# Designing a minibinder against an Snf7 family protein

The target was an Snf7 family protein from Thermoprotei.

Target sequence: MSAIDKFGKKWSPQETESIVDKVKARISPPPPVRYRITMALFKIKVQKNRLEYTLNKLQERANSLFERVVDAQVKKDADRAALYASEVAEVRKVAKTILSSIFALERIGLRLETVRDVGDLVSAMGPVVGVVKEVKQNLMGIMPEVAFELGEVDEILQGTVTELGEFTGVEMNNIYVTDEARKVMEEASAIAEQRMKEQFPELPSGSVNLPAPPSANTNK

Starting binder sequence: MTELIKSIVENYDDDEAIYLLAMFLEELLKSAQDSDEEYREYVYDEIEDSIKEFKKELKKKREQ

Co-folded model of the target and the binder:
Amino acid sequence: MSAIDKFGKKWSPQETESIVDKVKARISPPPPVRYRITMALFKIKVQKNRLEYTLNKLQERANSLFERVVDAQVKKDADRAALYASEVAEVRKVAKTILSSIFALERIGLRLETVRDVGDLVSAMGPVVGVVKEVKQNLMGIMPEVAFELGEVDEILQGTVTELGEFTGVEMNNIYVTDEARKVMEEASAIAEQRMKEQFPELPSGSVNLPAPPSANTNK
Amino acid sequence: MTELIKSIVENYDDDEAIYLLAMFLEELLKSAQDSDEEYREYVYDEIEDSIKEFKKELKKKREQ
């Protein structure tokens, strides 16, 4: 049975682990540099999935809490309205950080694909490393398991740069690398802010002006 | 990520692409470790979709 046929079978976690072990024993890995970059891409993709999942759950929570704010206001229960409004604000704060992280990881994923496929853009790795470190730091208090995995991505990328031997201009390139990483994070934050307006209900500081949000009708 | 699977098939030999798929599936399973049941189901759906997309892209490549 070919390895492809084994993947086409209805799977289970145990069967997938067994098939993975058999593939690893039979087939040689790609060259080390492309392999390491590809592994970083896989880890970034998986962490984006975790972030996207969490964002969806936060959106559901924000919509539910928003309905409770409105209901409390209709019932003239100012204490509950203020409680639920405060919680919506906290959910929005966390959601913005996660959404910004998703866009930042997307941007550097595209950069890593270029480095993997072209091979001559090792100097472009500096901004990627900078973004990974910034996202890791931003998520440490929110999703520490994702931050830990991004620490592993950081190690992979630094080891890859060291192996290629082109990151020796750290002092001069660090200035430009830090600026470019900051620019990526600023762009990701701006995009996230715009998407927050589309995906999450806003609460004005005055409680009287809460219309039903247009997108709040989506229950998924 | 349809683009990640397509990239693997298009940019690597069939054997290398299969190896890289196996590595990706291993990372997905790792992320489901110690996760809640709803997230594990999400990961299992992603694994199934990745296998389906891989087979689709490999068939498309071989028909060229």
């Amino acid at each position: 049975m070919s390895a492809i046929d084994k993947f086409g079978k209805k799977w289970s976690p145990q069967e997938t682990e067994s098939i993975v072990d058999k593939v690893k024993a039979r087939i040689s890995p790609p060259p080390p540099v492309r392999y390491r970059i590809t592994m970083a891409l896989f880890k970034i993709k998986v962490q984006k999935n975790r972030l996207e999942y969490t964002l969806n759950k936060l959106q559901e929570r924000a919509n539910s809490l928003f309905e409770r704010v409105v209901d409390a206001q209709v019932k003239k229960d100012a204490d509950r309205a203020a409680l639920y409004a405060s919680e919506v604000a906290e959910v929005r704060k966390v959601a913005k950080t996660i959404l910004s992280s998703i866009f930042a990881l997307e941007r550097i994923g595209l950069r890593l694909e270029t480095v993997r496929d072209v091979g001559d853009l090792v100097s472009a790795m500096g901004p990627v490393v900078g973004v990974v470190k910034e996202v890791k730091q931003n998520l440490m208090g929110i999703m520490p398991e994702v931050a830990f995995e991004l620490g592993e991505v950081d190690e992979i990328l630094q080891g890859t740069v060291t192996e290629l031997g082109e990151f020796t201009g750290v002092e001069m390139n660090n200035i430009y690398v830090t600026d470019e990483a900051r620019k990526v994070m600023e762009e990701a934050s701006a995009i996230a802010e715009q998407r927050m307006k589309e995906q999450f209900p806003e609460l004005p500081s005055g409680s009287v002006n809460l219309p039903a949000p247009p997108s709040a009708n989506t229950n998924k | 990520m349809t683009e990640l699977i397509k990239s693997i098939v298009e940019n690597y030999d069939d054997d290398e692409a299969i190896y890289l798929l196996a590595m990706f599936l291993e990372e997905l399973l790792k992320s489901a470790q110690d996760s809640d049941e709803e997230y594990r189901e999400y990961v299992y759906d992603e694994i199934e979709d990745s296998i389906k997309e891989f087979k689709k892209e490999l068939k498309k490549k071989r028909e060229q």

All structures and outcomes described here were predicted by a model, and none was tested in the lab.

1. The first mutant was Phe24Met/Asp34Asn, both in the binder's second helix. Phe24 had rested against target Phe42 and Lys45, while Asp34 had no lasting target contact. Predicted affinity fell sharply. Met24 kept Phe42 but lost Lys45, and Asn34 only grazed target Arg50. A flat ring may have spanned this patch better than flexible methionine, though the substitutions were not separated.

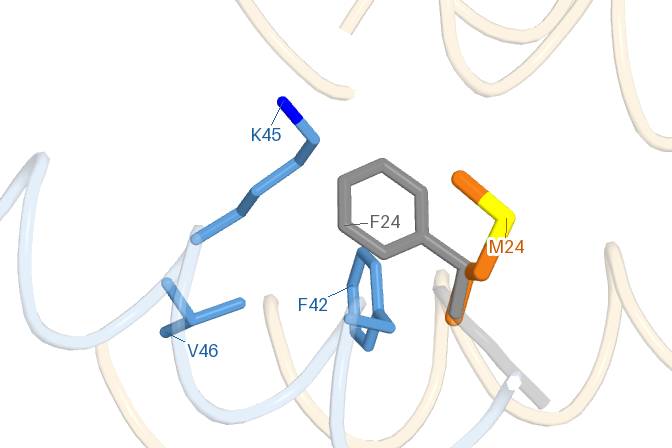
Phe24Met near target Phe42, Lys45 and Val46, with the old side chain in gray, the new one in orange and target residues in blue. The close-ups each come from a single predicted structure, whose polar contacts are dashed; the description keeps to bonds found in a majority of the models.

2. Tyr19Arg/Leu58Asp introduced charges into the starting sequence. Tyr19, in helix 2, had nestled among target Lys24, Ile27, Pro29, Pro30 and Tyr35, and Leu58, in helix 3, had met target Ile4. The pair was computed to be strongly unfavorable. The binder could not be placed reliably, so its new contacts were unknown. Charged groups were probably a poor match for these largely nonpolar surfaces.

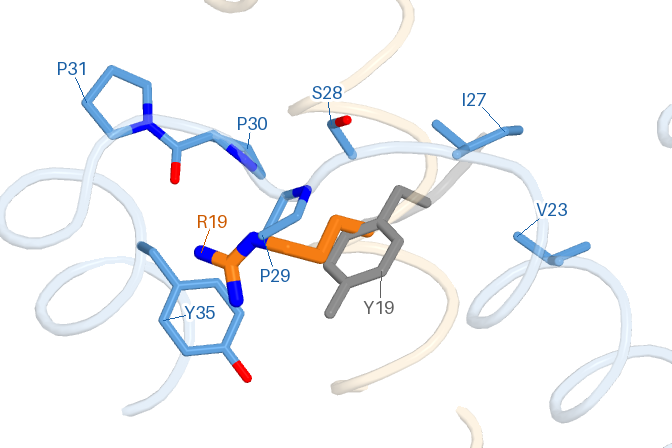
Tyr19Arg, laid onto the parent's pose, near target Ile27, Pro29, Pro30 and Tyr35.

3. Tyr19Met/Glu48Lys replaced the same tyrosine and reversed a helix 3 charge that had lain against target Trp11. Predicted affinity fell. The binder shifted, Met19 touched target Val23 in place of the tyrosine's partners, and Lys48 made no stable contact. Binder Ile18 and Leu20 also lost contacts, suggesting that the ring had helped seat helix 2, although the charge reversal could have contributed.

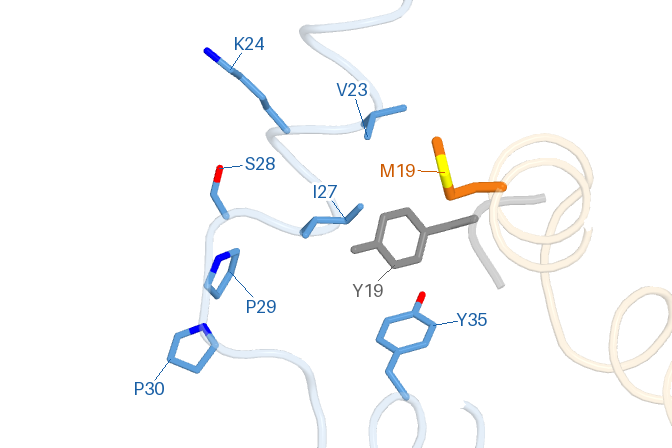
Tyr19Met with target Val23, Lys24, Ile27, Pro30 and Tyr35.

4. Asp13Thr/Met23Ala changed a loop residue with no regular target partner and shortened a helix 2 methionine that had touched target Lys24, Met39 and Phe42. This was computed to be favorable, and the mutant became the parent sequence. Thr13 stayed off the target, and Ala23 kept only Met39. Binder Leu20 gained target Tyr35, while binder Tyr19 traded target Pro30 for Ser28. The smaller side chain may have let the helix settle differently, but an effect of Thr13 on the loop remained possible.

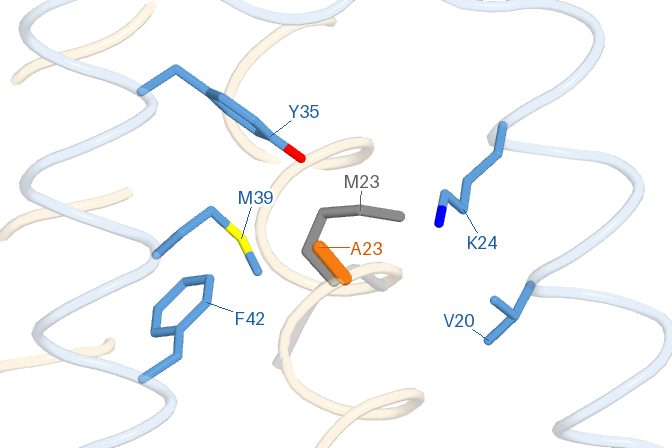
Met23Ala with target Lys24, Tyr35, Met39 and Phe42.

5. Phe24Tyr/Ser31Glu altered helix 2, where Phe24 now touched only target Phe42 and Ser31 brushed target Val46. Predicted affinity rose, and both substitutions joined the parent sequence. Tyr24 reached target Lys45 as well as Phe42, while Glu31 leaned on Val46 and formed a salt bridge with target Arg50. The ring's wider coverage, the new charge pair or both could have accounted for the gain.

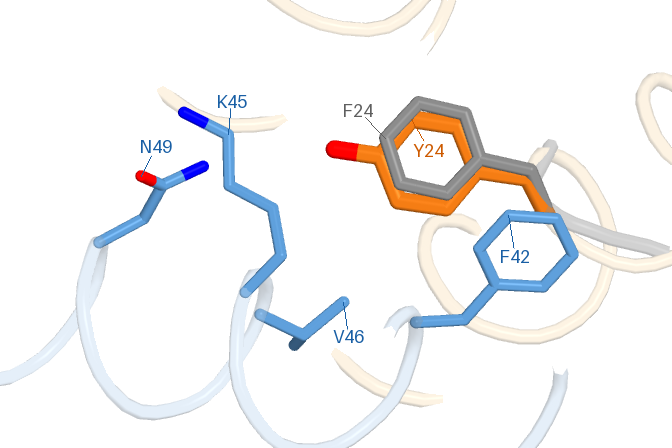
Phe24Tyr beside target Phe42, Lys45, Val46 and Asn49.

6. In helix 3, Tyr39Phe/Ile47Leu removed the hydroxyl from a ring lying against target Arg50 and Tyr53, and reshaped a side chain touching target Trp11. The mutant was computed to be unfavorable. Both positions kept their partners, and Leu47 added target Thr16, so the contacts did not explain the decline.

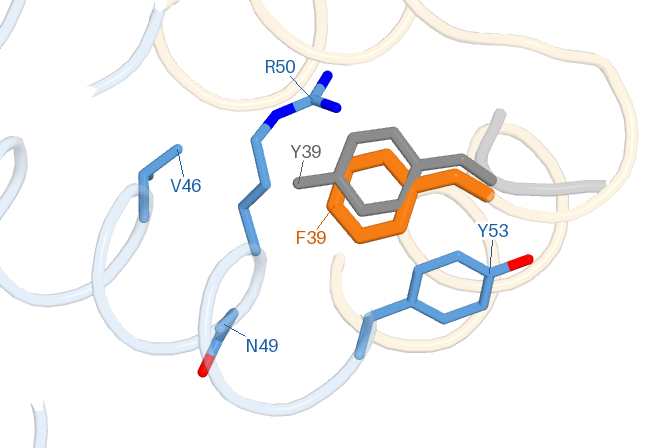
Tyr39Phe next to target Asn49, Arg50 and Tyr53.

7. Next came Ser7Gln/Leu25Tyr. Ser7, in helix 1, had hydrogen-bonded to target Arg116, and Leu25, in helix 2, had touched target Thr16 and Val20. Predicted affinity dropped steeply. Gln7 only skimmed Arg116, and Tyr25 exchanged Val20 for target Phe7. Binder Asn11 also lost its backbone hydrogen bond to target Arg34, and binder Tyr12 parted from Arg116. The longer glutamine may have disrupted this polar network, with the bulk of Tyr25 another possible cause.

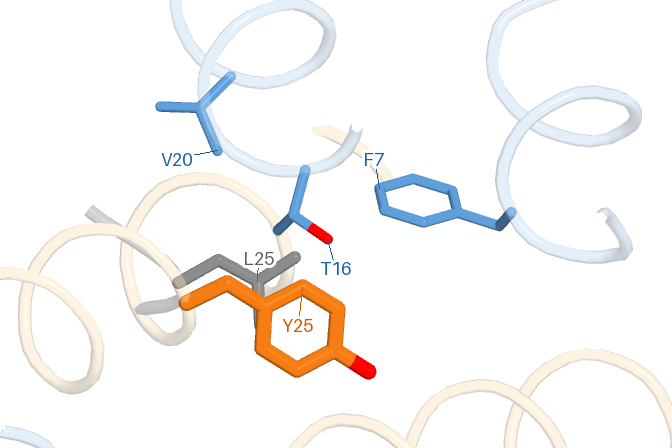
Leu25Tyr among target Phe7, Thr16 and Val20.

8. Tyr24Ala, made alone, removed the helix 2 ring that had covered target Phe42 and Lys45. Predicted affinity fell. Ala24 still touched Phe42 but not Lys45, and new contacts elsewhere did not compensate. This suggested that the ring's reach mattered, plausibly because an aromatic face can lie along the nonpolar stem of a lysine.

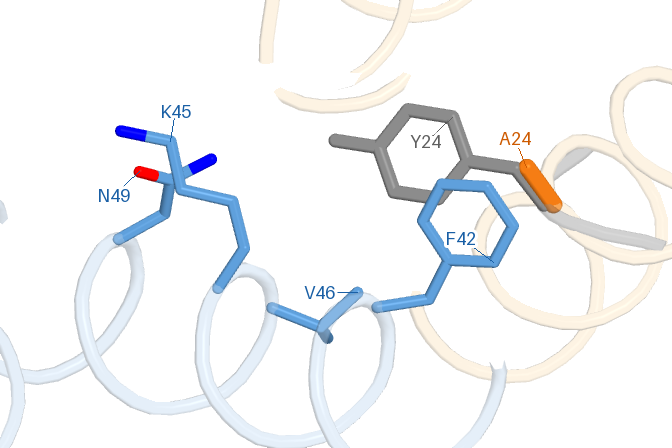
Tyr24Ala with target Phe42, Lys45, Val46 and Asn49.

9. Ala22Asn/Tyr24Met replaced that ring again, along with a helix 2 alanine tucked against target Val20 and Val23. The combination was computed to be highly unfavorable. Asn22 kept both valines and hydrogen-bonded to the Val20 backbone, while Met24 lost target Lys45. Since removing the ring alone had cost less, a polar amide between the valines may have added a penalty that its hydrogen bond could not repay.

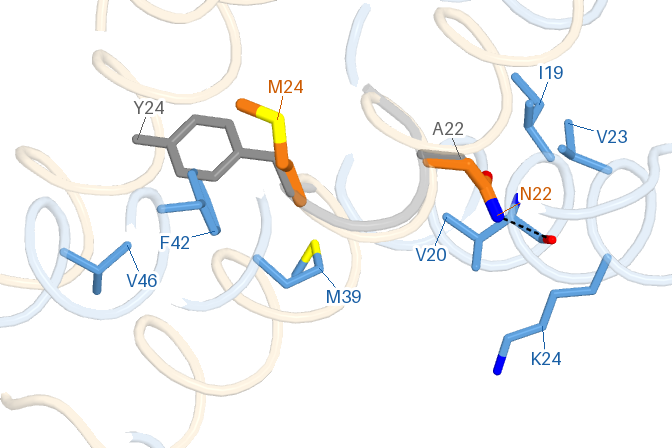
Ala22Asn/Tyr24Met with target Val20, Val23, Phe42 and Val46.

10. Glu31Arg reversed the charge of the helix 2 residue that had touched target Val46 and paired with target Arg50. A large fall in predicted affinity followed. Arg31 kept Val46 but paired with target Glu149 instead, and binder Lys30 lost its salt bridges to target Glu149 and Glu152. The arginine apparently gave up a useful partner and competed with its neighbor for another.

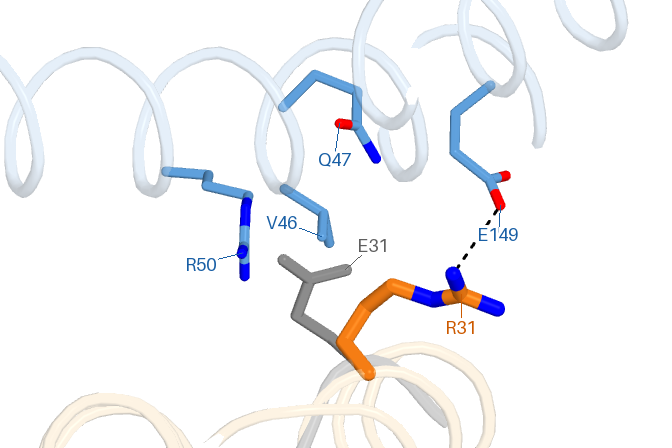
Glu31Arg near target Val46, Arg50 and Glu149.

11. Leu20Val shortened a helix 2 side chain that had sat among target Pro30, Tyr35, Thr38 and Phe42. It was computed to be strongly unfavorable. Val20 of the binder lost Thr38 while keeping the others. Valine probably underfilled this hollow, and its branching close to the backbone, which suits helices less well, may have added to the cost.

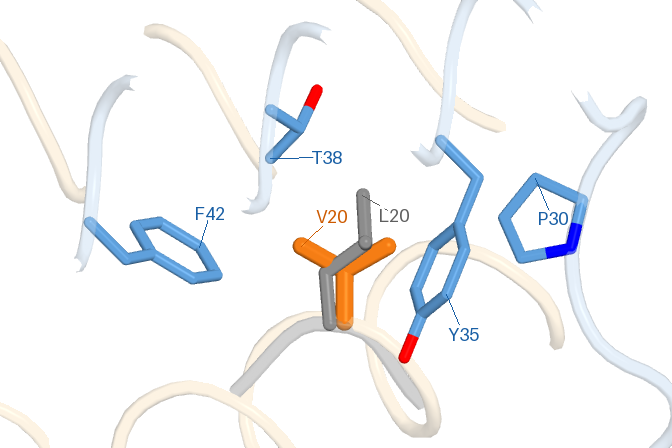
Leu20Val among target Pro30, Tyr35, Thr38 and Phe42.

12. Asn11Glu/Tyr24Ile changed a helix 1 residue with a backbone hydrogen bond to target Arg34, together with the ring over target Phe42 and Lys45. Predicted affinity fell a long way. Glu11 kept the hydrogen bond and formed salt bridges with target Arg34 and Arg116, but sat near the like charge of target Asp117. Ile24 lost Lys45. Repulsion, the missing ring or both seemed to outweigh the new salt bridges.

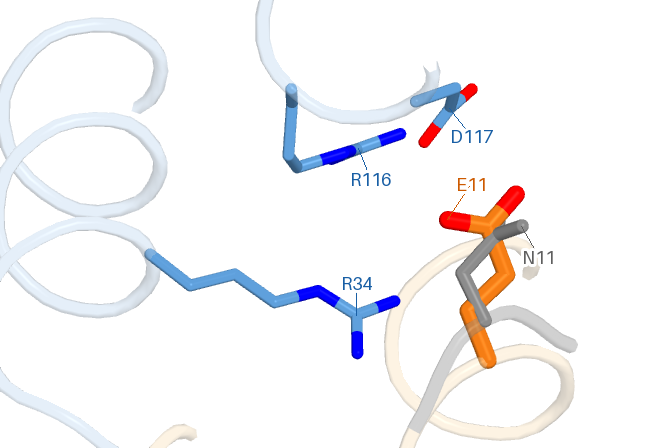
Asn11Glu beside target Arg34, Arg116 and Asp117.

13. Leu28Phe enlarged a helix 2 residue that had made only glancing contact with target Val46. The substitution was computed to be unfavorable. Phe28 reached target Lys45, Val46 and Asn49, but binder Leu29 lost target Pro13, and binder Lys30 lost its salt bridges to target Glu149 and Glu152. Making room for the ring may have cost more than its contacts returned.

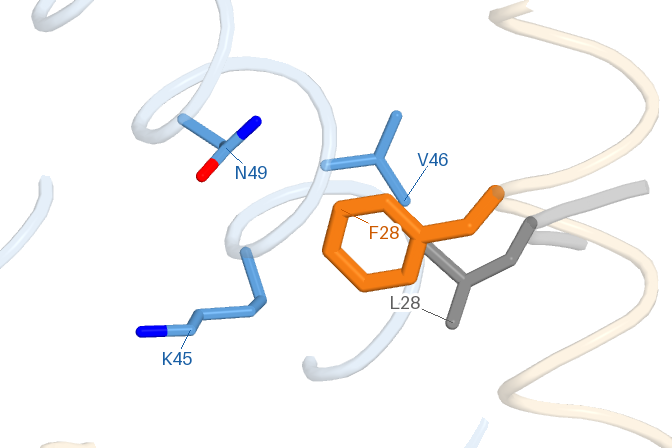
Leu28Phe with target Lys45, Val46 and Asn49.

14. Glu16Gln/Leu25Val neutralized one helix 2 residue, which had rested on target Pro30, and trimmed another, which had met target Thr16 and Val20. Predicted affinity was essentially unchanged, and the parent sequence stayed. Gln16 still touched Pro30, and Val25 kept only Val20. Neither the charge nor the leucine's full length seemed essential, unless opposing effects had canceled out.

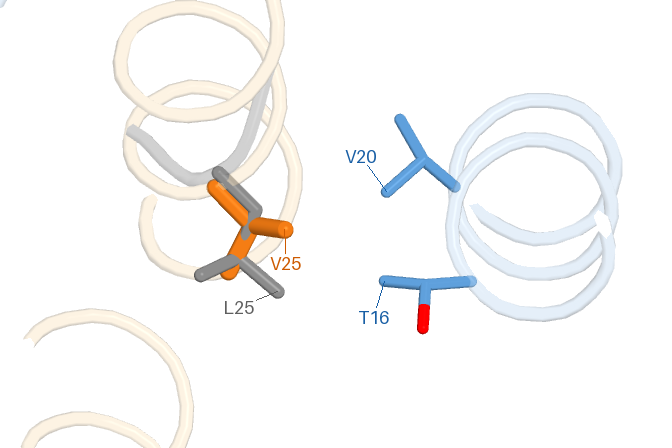
Leu25Val next to target Thr16 and Val20.

15. Leu20Trp/Ala22Tyr put large rings into helix 2, where Leu20 had occupied the hollow between target Pro30 and Phe42 and Ala22 had faced target Val20 and Val23. Predicted affinity plunged. Trp20 gained target Met39 but lost Pro30, Tyr22 found no lasting partner, and binder Tyr12 lost target Pro30 and Arg116. One or both rings were probably too large for these close-fitting sites.

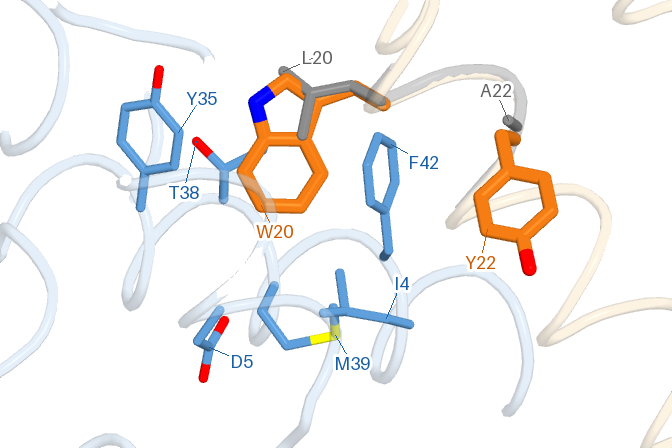
Leu20Trp/Ala22Tyr, with the parent laid onto the mutant's pose, near target Ile4, Tyr35, Thr38, Met39 and Phe42.

16. Asp15Asn/Glu38Asp altered a helix 2 residue that had brushed target Ile27 and a helix 3 residue that had touched target Tyr53 and paired with target Lys57. The mutant was computed to be about neutral and was not kept. Asn15 still brushed Ile27, while the shorter Asp38 lost the salt bridge and only grazed Tyr53. That bridge may have been worth little, or new contacts from binder Leu21 and Leu25 to target Phe7 may have offset its loss.

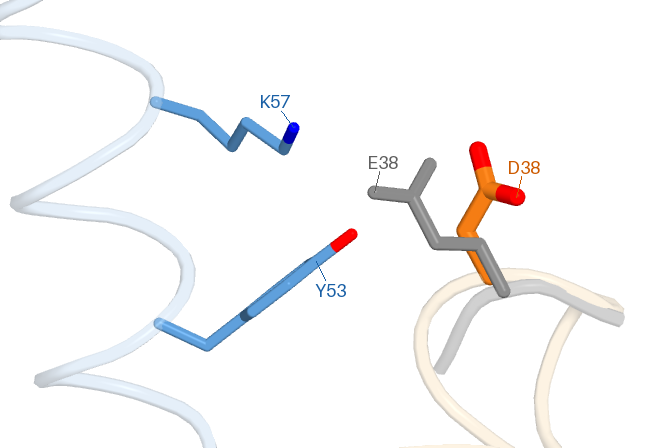
Glu38Asp beside target Tyr53 and Lys57.

17. Tyr12Phe removed a hydroxyl in the loop after helix 1, where the tyrosine had lain against target Pro30, Arg34 and Arg116 and hydrogen-bonded to target Thr38. Predicted affinity rose, and the substitution was kept. Phe12 held the same ring contacts without the hydrogen bond, and binder Asn11 gained a hydrogen bond to target Asp117. The hydroxyl's bond may not have repaid the cost of shedding water, or its removal may have let the loop adjust.

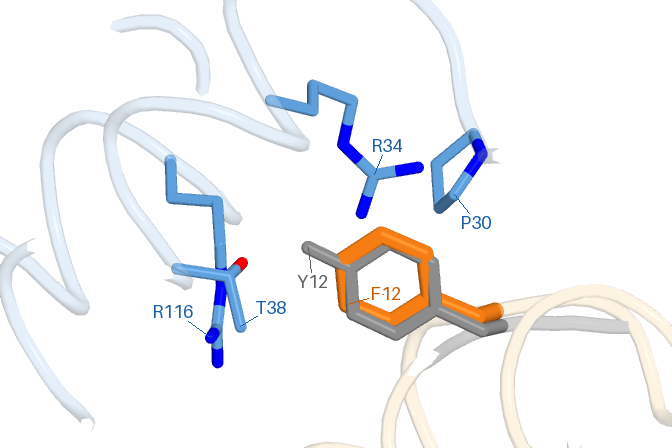
Tyr12Phe among target Pro30, Arg34, Thr38 and Arg116.

The best design carried Tyr12Phe/Asp13Thr/Met23Ala/Phe24Tyr/Ser31Glu. It was computed to be far more favorable than the starting binder, and its interface was predicted with confidence.

Final binder sequence: MTELIKSIVENFTDDEAIYLLAAYLEELLKEAQDSDEEYREYVYDEIEDSIKEFKKELKKKREQ

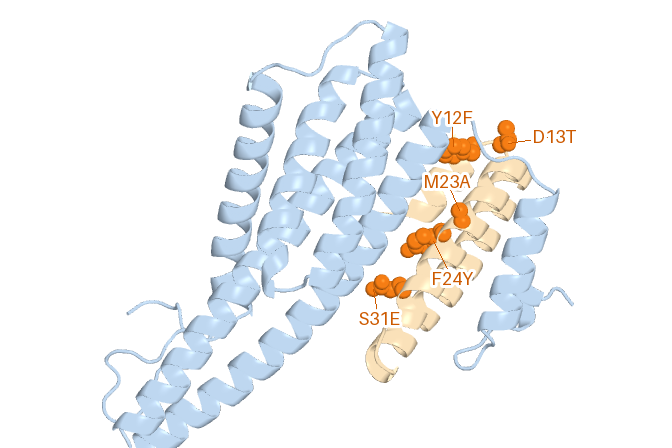
The final complex, with the target in pale blue, the binder in pale orange and side chains that differ from the start as orange spheres.

Against this target, the predictions favored a second helix with closely fitted side chains. Leucine at binder position 20 filled the hollow formed by target Pro30, Tyr35, Thr38 and Phe42, and tyrosine at 24 covered target Phe42 and Lys45. Glutamate at 31 paired with target Arg50. Single substitutions supported each of these choices. Paired substitutions pointed, less firmly, to tyrosine at 19 against the target's loop around Ile27 and Pro29, and to small alanines at 22 and 23.

Outside that helix, the predictions preferred phenylalanine to tyrosine at binder position 12. They were also consistent with short, neutral polar residues at 7 and 11, facing target Arg34, Arg116 and Asp117. Binder positions 15, 16, 25 and 38 tolerated conservative changes in the pairs tried.

The predictions argued against shortening Leu20, removing the ring at 24, enlarging 28 to phenylalanine and placing a positive charge at 31. Mutants with charges at 19 and 58, or large rings at 20 and 22, also fared poorly. Extra contacts alone were an unreliable guide, since several mutants gained a salt bridge or more packing, lost contacts elsewhere and fell in predicted affinity.